Designing a nanobody against a CoA-binding domain-containing protein from Bacteroidota

Target: MSKKTLVLGASLKAERYSNIVIHRLRKYNVETVAIGLRPGTIDDVAIDTDLVPYEDVDTVTLYLNPQRQEPYYEYILSLNPNRVIFNPGTENPTFYKKLQNDGVEVEVACTLVMLGTKQY

Starting nanobody, numbered sequentially along the chain: QVQLVESGGGLVQAGGSLRLSCAASERTFSILVMGWFRQAPGKEREFVAAILWYDDFTDYADSVKGRFTISRDNNKNTISLQMNSLKPEDTAVYYCAAGWGGESVGSISDYLHWGQGTQVTVSS

All structures and outcomes here are computed predictions, not laboratory measurements.

1. Introduced into CDR3 of the starting design, our first baseline, V105M is predicted to loosen binding. The binder's Val105 rests against the target's Tyr17 and forms a backbone-to-backbone hydrogen bond with its Glu15. Methionine keeps both and also reaches Ile20, so the contacts do not explain the loss. Valine stays.

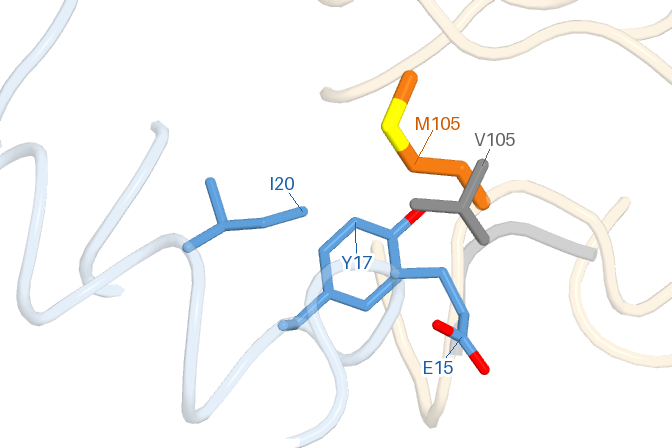
V105M near the target's Glu15, Tyr17 and Ile20, with the old side chain gray, the new one orange and target residues blue. The close-ups each come from a single predicted structure, whose polar contacts are dashed; only those that persist from model to model count as bonds in the text.

2. Variant L32Y, in CDR1, shows a large loss in predicted affinity. The binder's Leu32 sits against a mostly nonpolar patch of the target: Tyr17, Cys110, Leu112 and Val113. Tyrosine meets the same residues, but its rigid ring may be too bulky to fit comfortably. The baseline is unchanged.

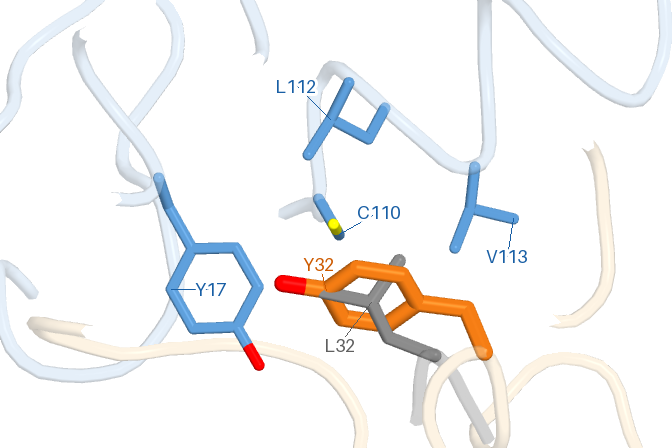
L32Y with the target's Tyr17, Cys110, Leu112 and Val113.

3. The variant combining F29L in CDR1 and W100K in CDR3 is expected to bind more tightly than the baseline. Leu29, like the phenylalanine before it, only grazes the target's Val113 and Thr117. Lys100 brushes Pro88, as tryptophan does, and also Cys110. Elsewhere, the binder's Ser104 trades its packing against Glu15 and Arg16 for a hydrogen bond to the Glu15 backbone, and Leu32 leaves Cys110. Shedding two large rings may let the loops settle, but neither change can be credited alone. Both enter the baseline.

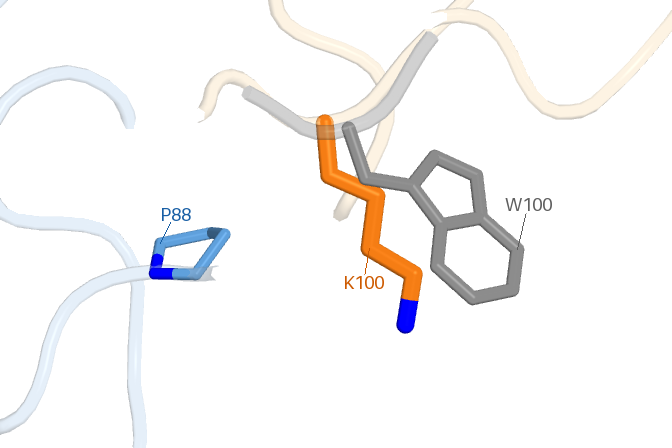
W100K beside the target's Pro88.

4. Built into the baseline, V33Y greatly weakens predicted binding. The binder's Val33, in CDR1, makes only glancing contact with the target's Tyr17. With tyrosine here, the complex cannot be modelled reliably, so there are no new contacts to read. There may be no room for the ring, and valine is retained.

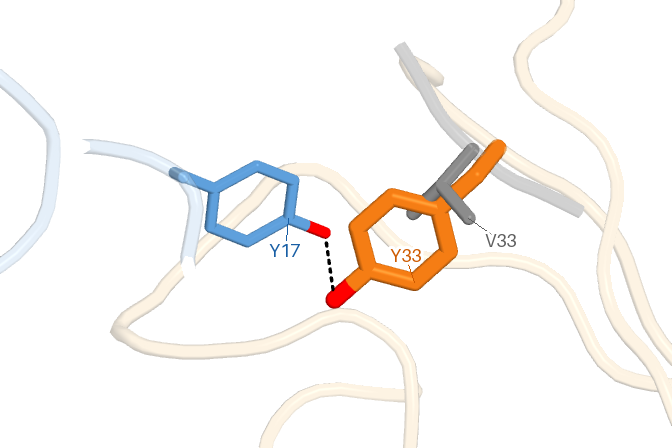
V33Y beside the target's Tyr17.

5. Pairing D55L with F57S in CDR2 brings a steep fall in computed affinity. The binder's Asp55 forms a salt bridge with the target's Arg24, while Phe57 lies against Ala14 and Ile20. Leucine removes the charge, serine removes the ring, and no dependable binding arrangement emerges. Either change could be responsible, and neither is kept.

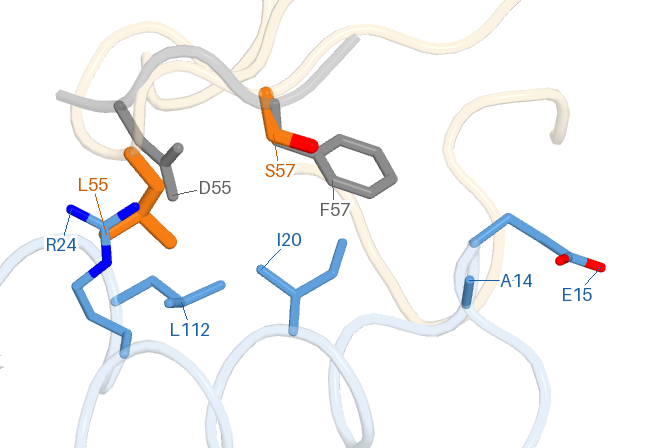
D55L and F57S laid onto the baseline's pose, with the target's Ala14, Glu15, Ile20, Arg24 and Leu112.

6. The Y54F variant is predicted to bind about as tightly as the baseline. Either CDR2 ring covers the target's helical Val113, Gly116 and Thr117, suggesting that the hydroxyl adds little. A hydrogen bond from the backbone of position 54 to Arg24 disappears. The binder's Leu32 regains Cys110, and Ser104 swaps its hydrogen bond for packing against Glu15 and Arg16. With no net gain, Tyr54 stays.

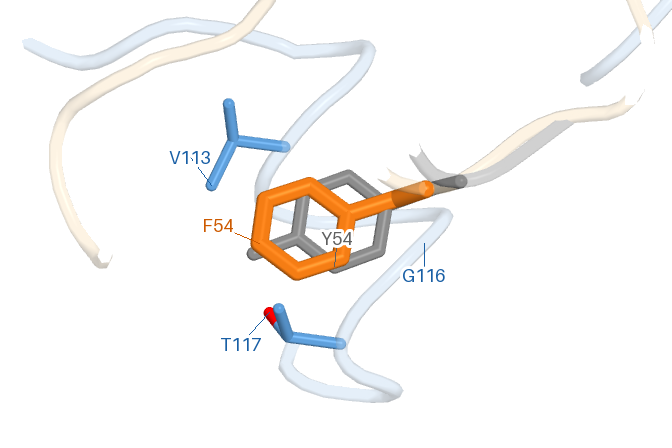
Y54F with the target's Val113, Gly116 and Thr117.

7. Placed in the baseline, L32A tightens modelled binding. Leucine presses against the target's Tyr17, Leu112 and Val113, whereas alanine only skims Cys110 and Val113. The binder's Tyr54 also loses its backbone hydrogen bond to Arg24. Read alongside trial 2, this suggests a crowded site where making room is worth more than adding contact. Ala32 joins the baseline.

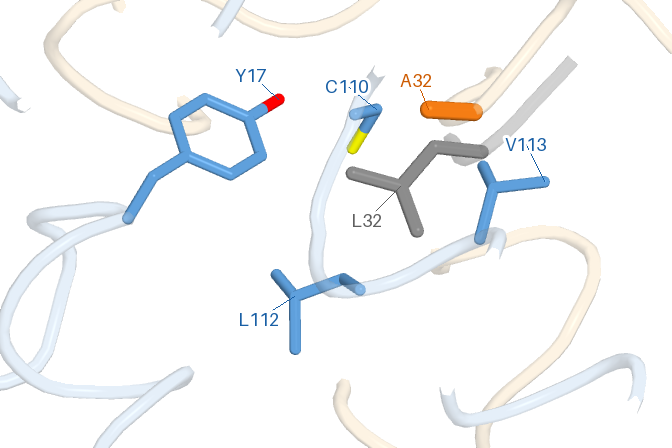
L32A with the target's Tyr17, Cys110, Leu112 and Val113.

8. Variant S104A, in CDR3, leaves predicted affinity essentially unchanged. The binder's serine hydrogen-bonds to the backbone of the target's Glu15, while alanine simply nestles against that residue. The bond appears dispensable when the replacement is also small. The baseline keeps serine.

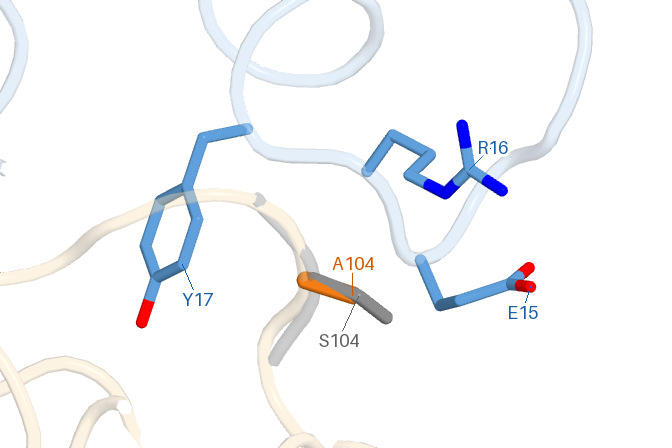
S104A with the target's Glu15, Arg16 and Tyr17.

9. The G106R variant is computed to bind more tightly than the baseline. The binder's Gly106, in CDR3, has no lasting contact with the target. Arginine lies against the target's Glu15, and Ser104 now packs there too. A positive charge plausibly suits this acidic neighbor, although no salt bridge is modelled. Arg106 is carried forward.

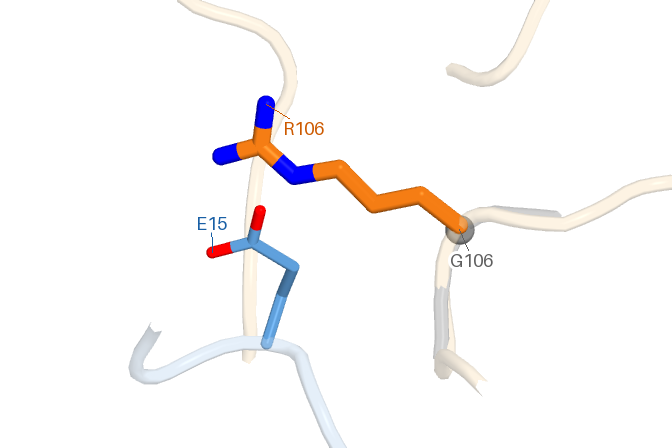
G106R beside the target's Glu15.

10. Added to this baseline, S104V sharply loosens predicted binding. Valine touches the target's Glu15 and Arg16 but cannot make serine's hydrogen bond, and the binder's Glu103 stops packing against Arg16. Alanine lacks that bond too and is tolerated, so the likelier problem is valine's branched bulk disturbing its neighbor. Serine remains.

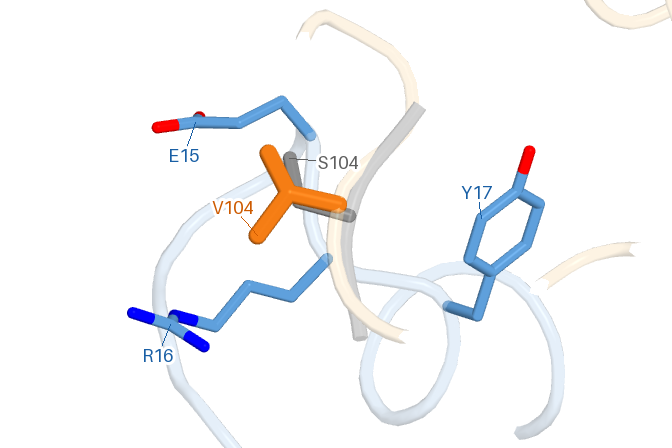
S104V with the target's Glu15, Arg16 and Tyr17.

11. Variant E103Y shows a large drop in expected affinity. The binder's Glu103, in CDR3, lies along the target's Arg16, forms a salt bridge with it, and shares a backbone-to-backbone hydrogen bond with Tyr17. The tyrosine variant yields no trustworthy model of the complex. Lost charge, added bulk or both may displace the loop, and the baseline keeps Glu103.

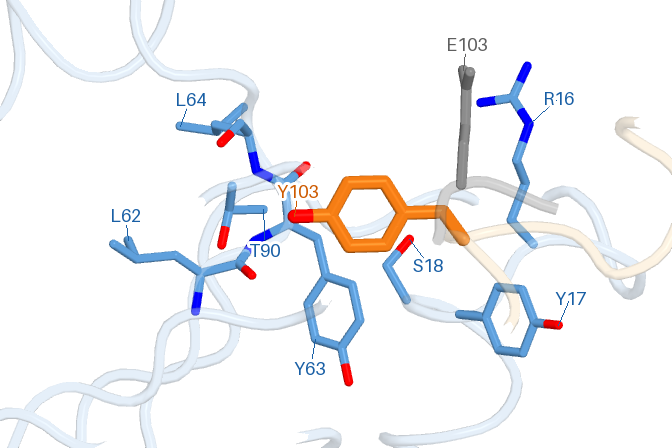
E103Y laid onto the baseline's pose, with the target's Arg16, Tyr17, Ser18, Leu62, Tyr63, Leu64 and Thr90.

12. The variant carrying A32E and D55Y is predicted to bind less tightly than the baseline. Glu32 packs against the target's Val113, bringing a charge to a nonpolar patch. Tyr55 still touches Arg24 but gives up the salt bridge, and it both contacts Leu112 and Gly116 and hydrogen-bonds to their backbones. The binder's Leu52 settles against Ile20, while Lys100 leaves Pro88. The new contacts apparently fail to compensate, though the two changes cannot be separated. Both are dropped.

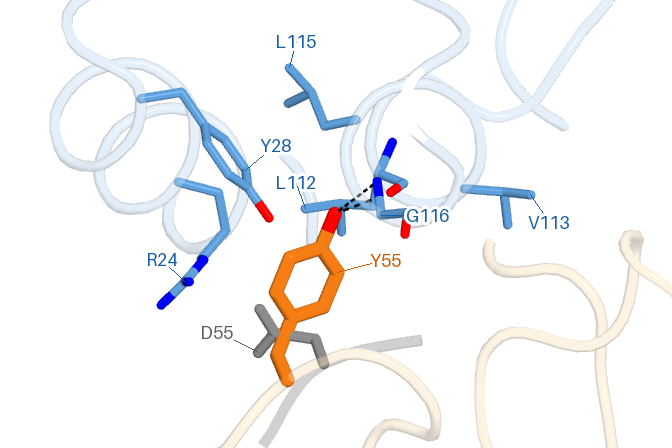
D55Y with the target's Arg24, Tyr28, Leu112, Val113, Leu115 and Gly116.

13. Introduced together in CDR2, L52V and D55Y greatly loosen modelled binding. The binder's Leu52 lightly touches the target's Tyr17, Ile20 and Leu112, and the shorter valine grazes only Ile20. Tyr55 meets Arg24 with neither the salt bridge nor the hydrogen bonds of trial 12, while the binder's Val33 now packs against Tyr17. Every variant lacking Asp55 fares worse, but each carries a second change, so the salt bridge's importance is an inference. The baseline stands.

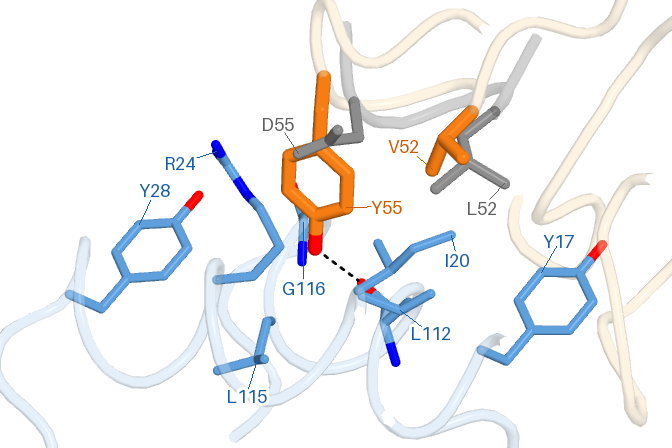
L52V and D55Y with the target's Tyr17, Ile20, Arg24, Tyr28, Leu112, Leu115 and Gly116.

14. Variant F57K shows a large loss in computed affinity. The binder's Phe57 covers the target's Ile20, whereas lysine finds no stable partner, and the binder's Ser104 stops packing against Glu15. A flexible, charged chain is probably a poor substitute for a ring on this hydrophobic spot. The result also suggests that losing Phe57 contributes to the outcome of trial 5. Phenylalanine stays.

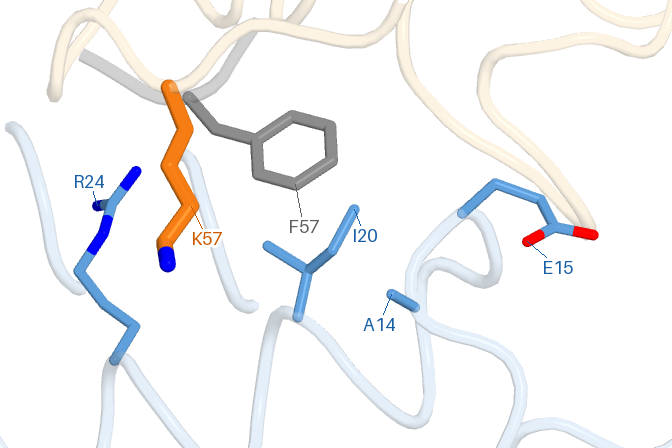
F57K with the target's Ala14, Glu15, Ile20 and Arg24.

15. The L52I variant is expected to bind less tightly than the baseline. Of the binder's light contacts here with the target's Tyr17, Ile20 and Leu112, isoleucine retains only the first. Like valine, it branches close to the backbone, a shape that may fit less well than leucine's. Leu52 is kept.

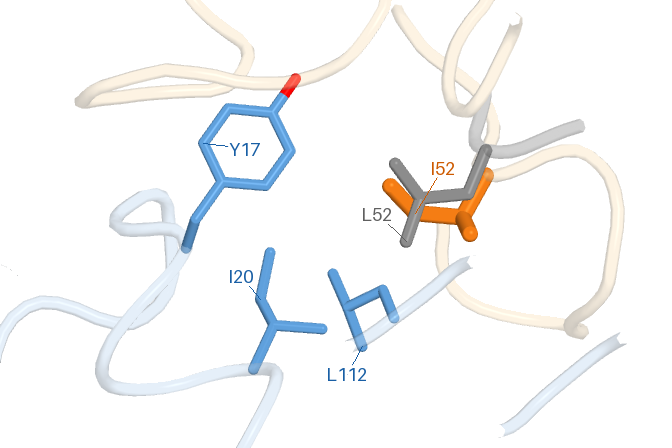
L52I with the target's Tyr17, Ile20 and Leu112.

The best design is the baseline set in trial 9, carrying F29L, L32A, W100K and G106R. It is predicted to bind far better than the starting nanobody, and its interface is modelled with confidence.

Final sequence: QVQLVESGGGLVQAGGSLRLSCAASERTLSIAVMGWFRQAPGKEREFVAAILWYDDFTDYADSVKGRFTISRDNNKNTISLQMNSLKPEDTAVYYCAAGKGGESVRSISDYLHWGQGTQVTVSS

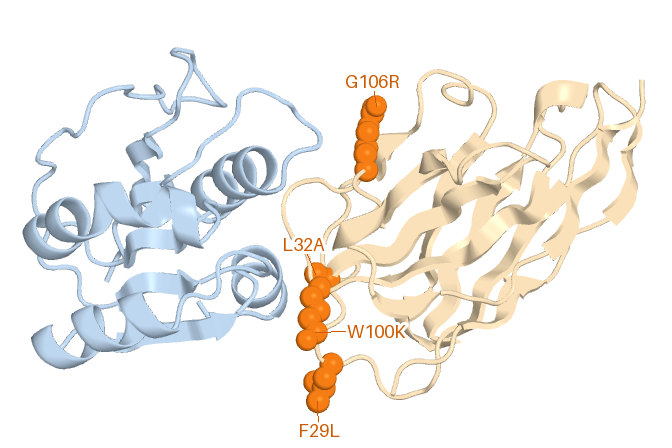
The whole final complex, with the target pale blue, the binder pale orange and side chains that differ from the start as orange spheres.

Against this target, the predictions favor an interface carried by CDR2 and CDR3. In CDR2, they favor an aromatic ring at position 54 over the target's Val113, Gly116 and Thr117, and phenylalanine at 57 on Ile20. Leucine is preferred at 52, and aspartate at 55 opposite Arg24, though that position is never changed alone.

In CDR3, they favor glutamate at 103 opposite the target's Arg16, a small residue at 104, valine at 105 against Tyr17, and arginine at 106 beside Glu15. Backbone hydrogen bonds from positions 103 and 105 tie this loop to the target. Lys100, by the target's Pro88, is supported only together with Leu29.

In CDR1, the predictions favor small side chains, with alanine at 32 and valine at 33. They argue against tyrosine at either site, extra bulk at 104 or 105, isoleucine at 52, a polar replacement for Phe57, and giving up either salt bridge. Fit and charge pairing appear to matter more here than added contact.